# Antibody variants against Cx9C motif-containing protein 4

The target was Cx9C motif-containing protein 4 from Passeriformes, or possibly one domain of it: MSRKDPCQKQACEIQKCLQANNYLESKCEAALQEMRKCCARYTKGRSVCCSGFEREEREREKAKLTSKGISPPPQ

The starting binder was an antibody Fv: VH: QVQLVQSGAEVKKPGSSVKVSCKASGYIFSLFAISWVRQAPGQGLEWIGGIIVMNGKANYNAKFQGRVTITVDKSTTTAYMELSSLRSEDTAVYFCARQNIFTDDKVLNVWGQGTTVTVSS VL: DIQMTQSPSSLSASVGDRVTITCKASQSISSYLAWYQQKPGKAPKFLIYAASNLVSGVPDRFSGSGSGTDFTLTISSLQPEDFATYFCQQTLENPLTFGQGTKLEIK

Predicted starting complex, target first:
């Protein structure tokens, strides 16, 4: 039995990319996009690899905007 | 931005339990493992155990002899470590750390800020 | 279990010095070795993986070498921000185990 999760290949490619690029996550955006595409197909708990993915993506996008000063600081 | 944020410091009496939380953000939580590591005052680092988030399978250091339970809640992207039957020698800073699961290299590549647990009568 | 032994346990050095820290595994771990830097009151910071690969953002004055049982971390020209405790870790198998640490202090 090979893979049990429909997005496991995409998950593996993210981590292979990280190791190949000295854990610099910005160099792995293509692999992240492939994971996003896969998770869009397998919503509502149909992929364990994608569980909670939409919330995690929203939190990551918020952090990226804050680091660039796009959102006003609270205080 | 990849981040692990832990719950606040705890002061406990011997024989009680402590449960430390570790909130993950900025990455896909289900693709990684979370390890727990402690450091007693002035001492080195000691691996307690870890959990593969995707399947919830935990592995423990035998030294903790069934006193530790590591769990995850995927809906809140939070890992937990509960240590029971506390003794004074359990006084330490407890760290959570992210670990890759699709490589054979078990590095701890992101660390939480640590949670100080003090066990005293 | 794989025991990791670091030496020295502490080291005094001056800015600009070349510093070498060693780590020995009780059995071969191939190149499955990581190095971490820890400053007082802070979490460890991931420096080197697979014995010799610098994590992105780590200055190139840091280098790692070795395979099998004997490993070294070298800082070629010590800077003020490098005064910290350094830990090695074998990354081959559970239980994950660390060296006892090497405290690098200002001379």

The site was largely helical, with target Q15 at its center, surrounded by CDR-H1 and CDR-H3. On one side, CDR-H1 covered a mostly nonpolar patch formed by target A11, M35 and C49. On the other, the light chain met the target loop from N21 to L24, sharing Y23 with CDR-H3. Just past that loop, target E25 formed a salt bridge with heavy-chain R98.

Residues are numbered sequentially along each chain, not by an antibody convention. Each step was made on the best design so far, the baseline, and compared with it. All structures were predicted, and all outcomes were computed from their interfaces rather than measured.

## Step 1: Heavy-chain D105G

Heavy-chain D105G removed a CDR-H3 aspartate that only grazed target Q19. After the substitution, predicted affinity was lower, and the starting design remained the baseline. The variant could not be placed reliably on the target. So marginal a contact hardly explains the loss, though glycine may have made the loop too flexible.

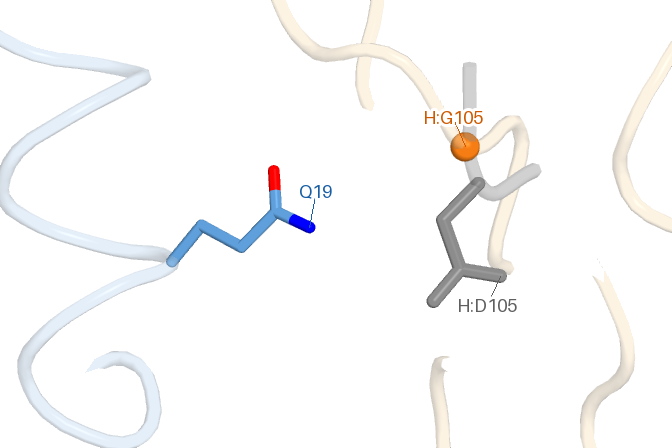
Heavy-chain D105G beside target Q19, with the old side chain in gray, the new residue in orange and the target in blue. Dashes in these pictures mark polar contacts in a single prediction; the description keeps to bonds found in a majority of the models.

## Step 2: Heavy-chain F32A/light-chain S56L

This step paired heavy-chain F32A with light-chain S56L. The CDR-H1 phenylalanine had rested against target Q15 and L18, while the CDR-L2 serine touched target N22 and L24 and shared a backbone hydrogen bond with N22.

Against the baseline, the pair likely lost on binding and was dropped. No trustworthy pose emerged. Removing an aromatic ring could have left a hollow beside target L18, but the two substitutions were not separated.

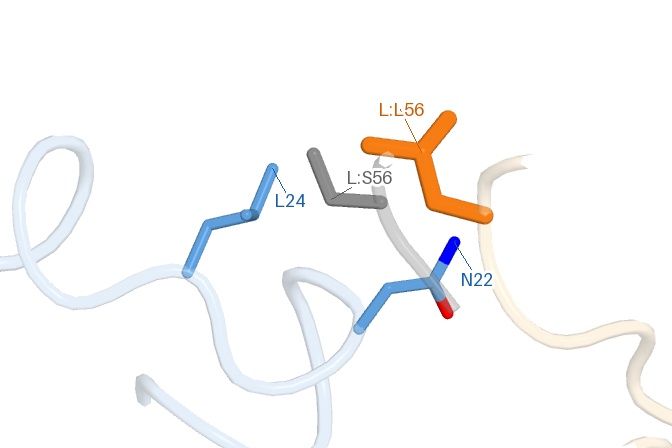
Light-chain S56L with target N22 and L24.

## Step 3: Heavy-chain L31Y/T103Y

Heavy-chain L31Y/T103Y put tyrosines into CDR-H1 and CDR-H3. The leucine had nestled against target A11, M35 and C49, its backbone hydrogen-bonded to Q15, whereas the threonine just brushed Q15 and Q19.

The modeling suggested that the pair loosened binding, so the baseline stood. The variant's position on the target was uncertain. Tyrosine may have been too bulky for the space the leucine occupied, although either change could have been responsible.

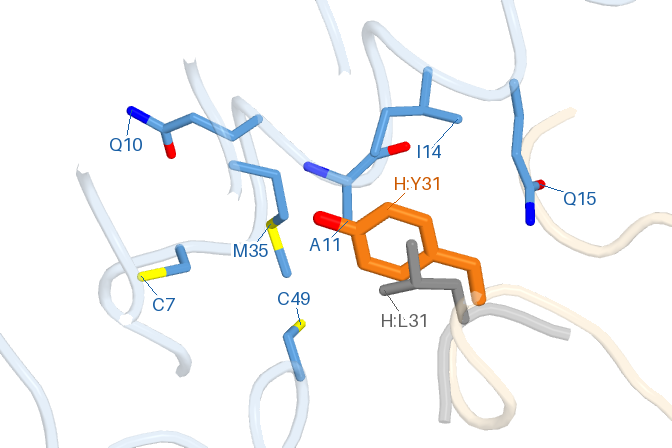
Heavy-chain L31Y laid onto the earlier design's pose, with target residues including A11, I14, Q15, M35 and C49.

## Step 4: Heavy-chain N100L

Heavy-chain N100L replaced a CDR-H3 asparagine that lay against target Q15. Tighter binding was computed, and the variant became the baseline. Leucine kept the contact with target Q15 and also reached Q19 and Y23. In this background, a nonpolar side chain of similar size probably filled the space beside the tyrosine ring more fully.

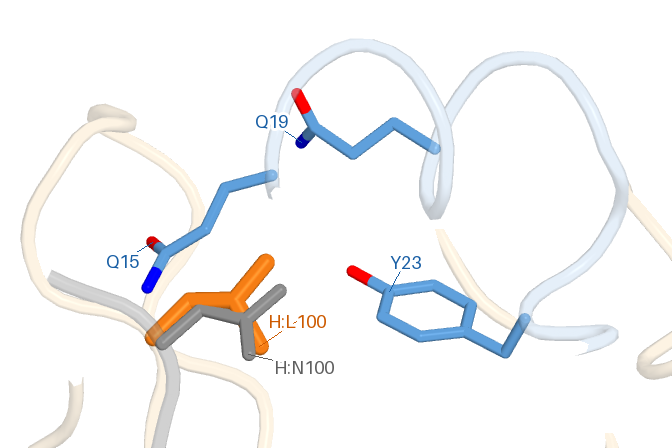
Heavy-chain N100L with target Q15, Q19 and Y23.

## Step 5: Heavy-chain R98Y/F102M

Heavy-chain R98Y/F102M changed two CDR-H3 residues. The arginine had supplied the salt bridge to target E25, and the phenylalanine had lain along target Q8, A11, C12 and Q15, with a hydrogen bond from its backbone to Q15.

For this variant, predicted binding deteriorated sharply, and it was discarded. There was no dependable pose to inspect. Tyrosine cannot replace a positive charge, nor methionine a flat aromatic face, so both could have contributed.

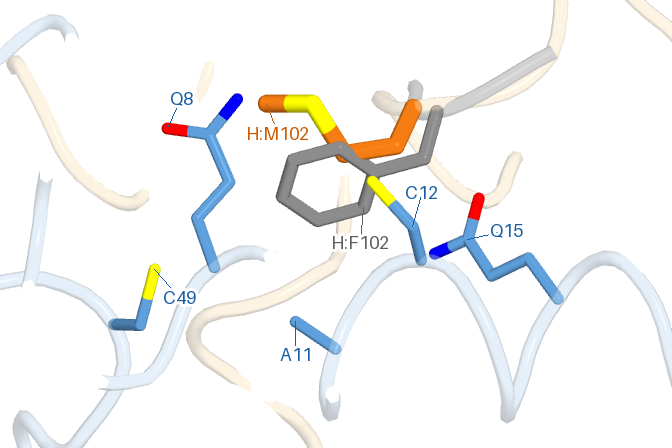
Heavy-chain F102M superimposed on the earlier design's pose, with target Q8, A11, C12, Q15 and C49.

## Step 6: Heavy-chain D105S/N109D

Heavy-chain D105S/N109D effectively moved a negative charge along CDR-H3. The original aspartate had skimmed target Q19, and the asparagine had leaned on target Y23. After these substitutions, predicted affinity was lower, and neither was kept.

Both contacts survived, but the new aspartate sat close to target E25. Repulsion between the carboxylates was a plausible cause. Losing heavy-chain D105 may also have mattered, given step 1.

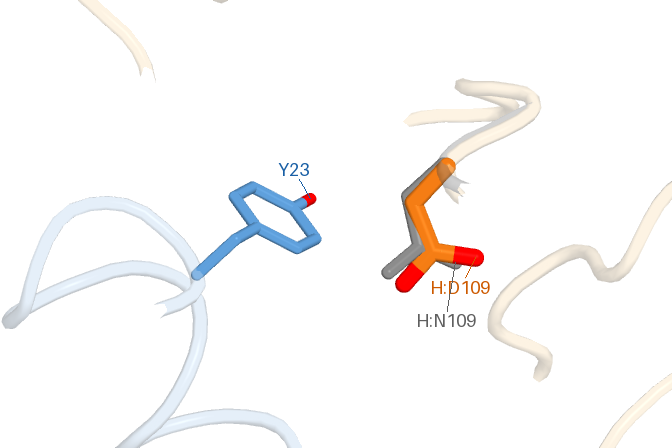
Heavy-chain N109D beside target Y23.

## Step 7: Heavy-chain L31I/light-chain V55A

Heavy-chain L31I came together with light-chain V55A. The leucine had occupied the target patch of A11, M35 and C49, while the CDR-L2 valine made only glancing contact with target N22. Against the baseline, the pair likely won on binding, and both were carried forward alongside heavy-chain N100L.

Isoleucine retained target A11, C49 and the backbone hydrogen bond to Q15 but gave up M35, and alanine still scarcely reached N22. Elsewhere, heavy-chain M54 lost target V48, and light-chain Y49 lost a hydrogen bond to target N22. These contacts did not explain the gain, and neither substitution could be credited alone.

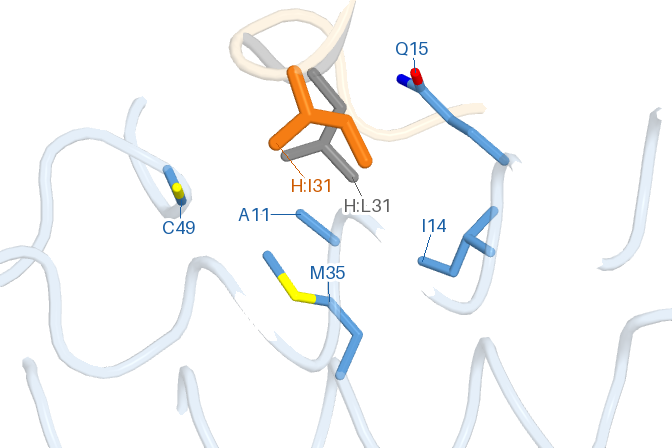
Heavy-chain L31I with target A11, I14, Q15, M35 and C49.

## Step 8: Heavy-chain L100Y

Heavy-chain L100Y placed an aromatic ring where leucine had sat among target Q15, Q19 and Y23. The modeling suggested much looser binding, and leucine stayed. No reliable arrangement of the complex was found. A space that accommodated asparagine or leucine was probably too small for tyrosine.

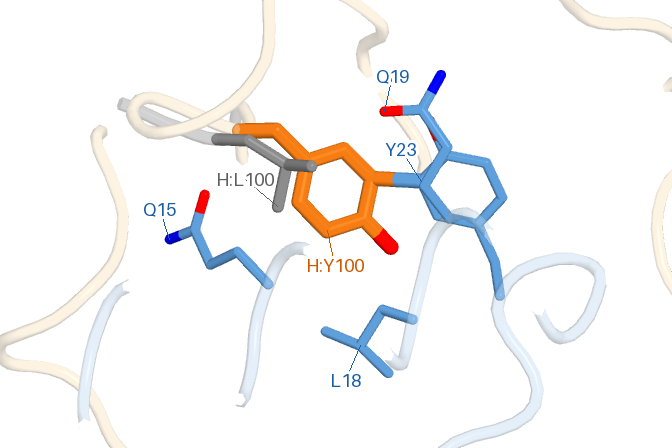
Heavy-chain L100Y with target Q15, L18, Q19 and Y23.

## Step 9: Light-chain S56A

Light-chain S56A took the hydroxyl off the serine beside target N22 and L24. Computed binding was essentially unaltered, so the baseline was retained.

Alanine preserved both contacts and the hydrogen bond to target N22, which joined two backbones and presumably had no need of the hydroxyl. Farther away, heavy-chain M54 regained target V48, while heavy-chain G26 lost a backbone hydrogen bond to target E56.

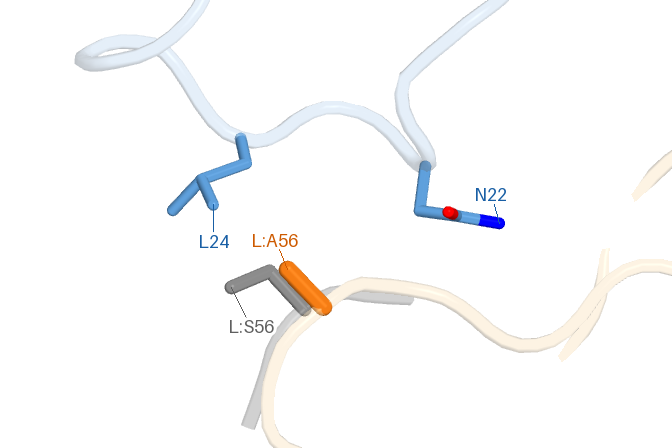
Light-chain S56A with target N22 and L24.

## Step 10: Heavy-chain G26N

Heavy-chain G26N added a side chain to the CDR-H1 glycine whose backbone bonded to target E56. For this variant, predicted binding persisted about unchanged, and glycine was kept. Asparagine made no consistent contact with the target, suggesting that this peripheral hydrogen bond contributed little.

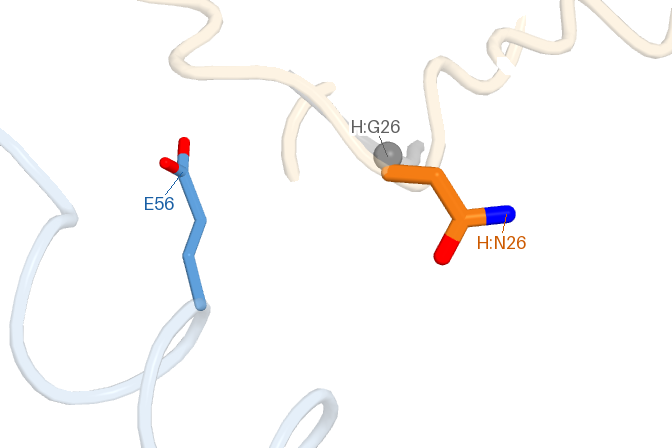
Heavy-chain G26N with target E56.

## Step 11: Heavy-chain F102H

Heavy-chain F102H changed the ring that covered target Q8, A11, C12 and Q15. After the substitution, predicted affinity was lower, and the baseline stood.

Histidine held on to target C12 and Q15, including the backbone hydrogen bond, but lost Q8 and A11. Its smaller, more polar ring probably covered this helix face less well. That reading also fit step 5, where methionine had occupied the position.

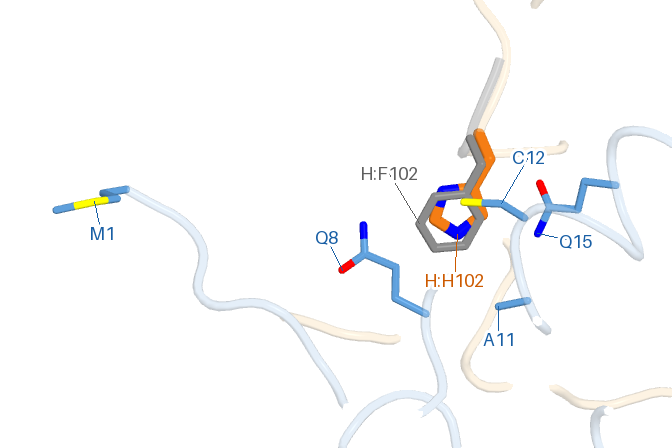
Heavy-chain F102H with target M1, Q8, A11, C12 and Q15.

## Step 12: Heavy-chain I31F

Heavy-chain I31F enlarged the residue that touched target A11 and C49 and bonded through its backbone to Q15. Against the baseline, it was predicted to lose heavily on binding and was dropped.

Phenylalanine kept those contacts and added target I14, M35 and F53, and heavy-chain M54 recovered target V48. However, heavy-chain I28 came away from target M35, and heavy-chain S30 and K74 from target S51. The ring may have gained its contacts by wedging its neighbors off the surface, which would also fit the tyrosine in step 3.

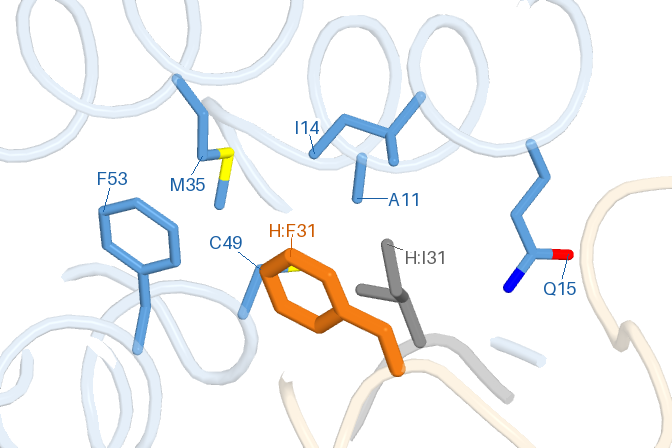
Heavy-chain I31F with target A11, I14, Q15, M35, C49 and F53.

## Step 13: Heavy-chain L100N

Heavy-chain L100N put the starting asparagine back in place of the leucine touching target Q15, Q19 and Y23. Tighter binding was computed, and this variant became the baseline.

Asparagine lay against target Q15 and now hydrogen-bonded to Y23, which it had not done at the start. Heavy-chain I31 gained target I14, heavy-chain T103 settled against target Q15 and K16, and heavy-chain K23 was no longer near the like charge of target R55. Since step 4 had favored the opposite exchange, the preference apparently depended on context. The substitutions of step 7 may have adjusted the fit enough for the amide to find a partner.

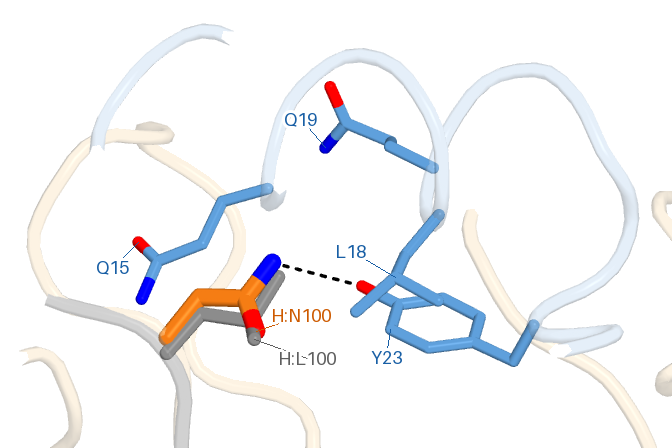
Heavy-chain L100N with target Q15, L18, Q19 and Y23.

## Step 14: Light-chain Y49R

Light-chain Y49R replaced a framework tyrosine that pressed against target Q19, N22 and Y23 and hydrogen-bonded to the backbones of Q19 and N22. For this variant, predicted binding deteriorated, and tyrosine stayed.

Arginine kept only the interactions with target Q19. Light-chain S56 lost its packing against target N22, heavy-chain I28 left target L32, and heavy-chain K23 again approached target R55. CDR-H3 gained contacts with target Y23 and Q19, but these apparently could not replace a rigid ring supporting the target loop.

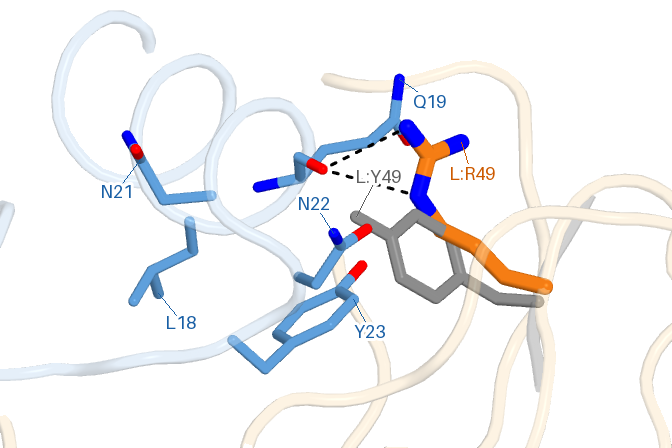
Light-chain Y49R with target L18, Q19, N21, N22 and Y23.

## Step 15: Light-chain S56Y

Light-chain S56Y introduced a large ring where serine met target N22 and L24. Afterward, predicted affinity was about the same, and the baseline was retained. Tyrosine made the same contacts, including the backbone hydrogen bond. With alanine also tolerated, side-chain size seemed unimportant here, making heavy-chain F32A the likelier cause of the loss in step 2.

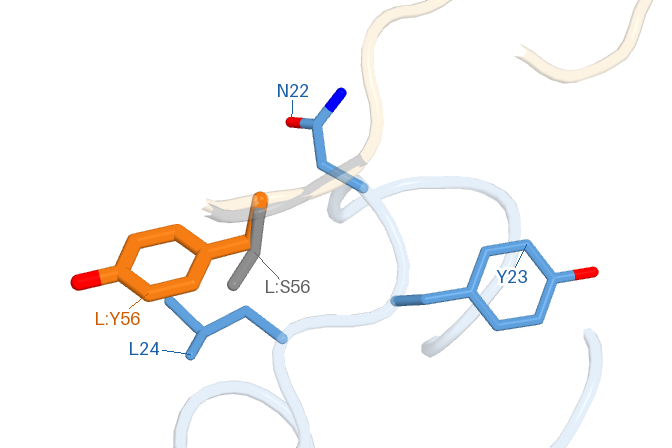
Light-chain S56Y with target N22, Y23 and L24.

## Step 16: Light-chain L54Y

Light-chain L54Y changed a CDR-L2 leucine whose backbone hydrogen-bonded to target N22. Against the baseline, it likely tied on binding and was not adopted. The bond remained and the ring added no contact, probably because the side chain lay outside the interface.

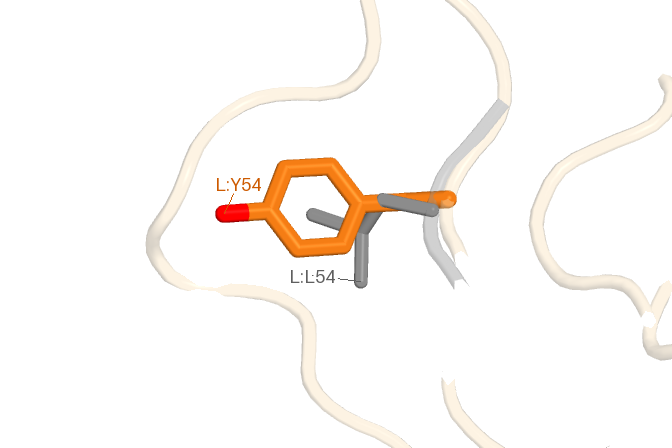
Light-chain L54Y, with no target residue near enough to be drawn.

## Step 17: Light-chain Y49M

Light-chain Y49M put a flexible, nonpolar side chain in place of the tyrosine bonded to the target backbone at Q19 and N22. The modeled complex suggested looser binding, so the baseline stood.

Methionine still touched target Q19, N22 and Y23 but made neither hydrogen bond. The surroundings changed much as in step 14, including the loss of packing between light-chain S56 and target N22. Together, the two variants suggested that this position needed both the ring and its hydroxyl.

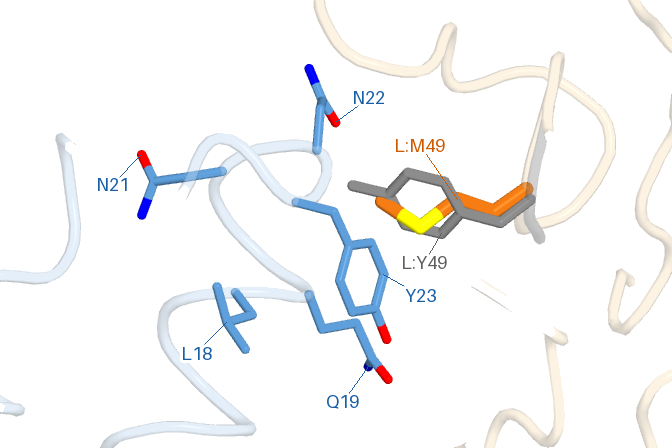
Light-chain Y49M with target L18, Q19, N21, N22 and Y23.

## Step 18: Heavy-chain R98L

Heavy-chain R98L removed the positive charge paired with target E25. Far weaker binding was computed, and arginine was kept.

Leucine lay against target Y23 instead, and the pose shifted. Heavy-chain Q1 and V2 picked up target L24 and Y23, respectively, while heavy-chain I28, K74 and S75 lost their contacts with target M35, S51 and R55. The salt bridge probably helped orient the whole Fv, consistent with the large loss in step 5.

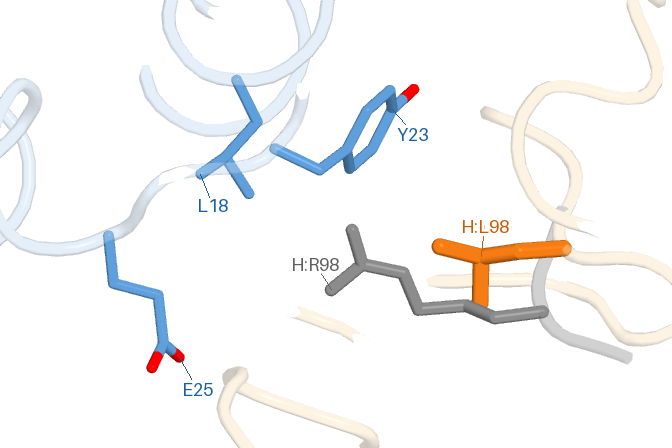
Heavy-chain R98L with target L18, Y23 and E25.

## The final design

The best design overall was the baseline from step 13: VH: QVQLVQSGAEVKKPGSSVKVSCKASGYIFSIFAISWVRQAPGQGLEWIGGIIVMNGKANYNAKFQGRVTITVDKSTTTAYMELSSLRSEDTAVYFCARQNIFTDDKVLNVWGQGTTVTVSS VL: DIQMTQSPSSLSASVGDRVTITCKASQSISSYLAWYQQKPGKAPKFLIYAASNLASGVPDRFSGSGSGTDFTLTISSLQPEDFATYFCQQTLENPLTFGQGTKLEIK

It differed from the start only by heavy-chain L31I and light-chain V55A, since heavy-chain position 100 had returned to asparagine. Its predicted binding was far better than that of the starting design, and its interface was modeled with confidence.

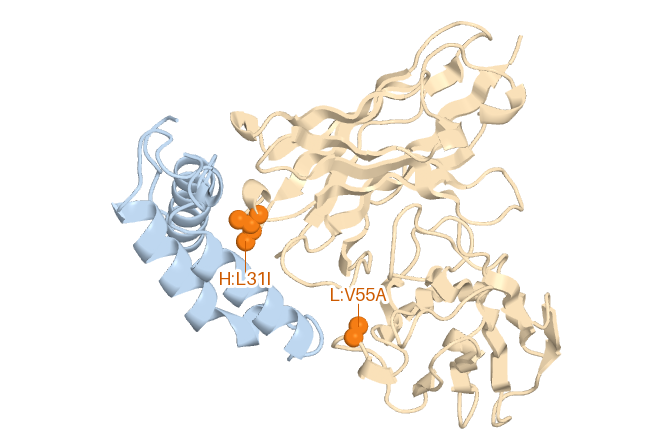
The final complex, with the target in pale blue, the binder in pale orange and the side chains that differ from the start as orange spheres.

## What this target wants from a binder

Around target Q15, the predictions favored backbone hydrogen bonds from heavy-chain positions 31, 101 and 102, with closely fitted side chains nearby. Heavy-chain 102 did best as phenylalanine, and the ring of heavy-chain F32 probably mattered too. Heavy-chain 31 suited a medium aliphatic residue, the best result coming from isoleucine together with light-chain A55. Heavy-chain 100 called for modest size, with asparagine preferred once it could bond to target Y23.

Around the target loop, the predictions favored arginine at heavy-chain 98 to pair with target E25, and tyrosine at light-chain 49 to combine packing with hydrogen bonds. Light-chain 54 and 56 and heavy-chain 26 tolerated the single substitutions tried but offered no gain.

The predictions argued against aromatic bulk at heavy-chain 31 or 100, and against giving up heavy-chain R98, heavy-chain F102 or light-chain Y49. They also disfavored glycine in place of heavy-chain D105 and, less certainly, an acidic side chain near target E25.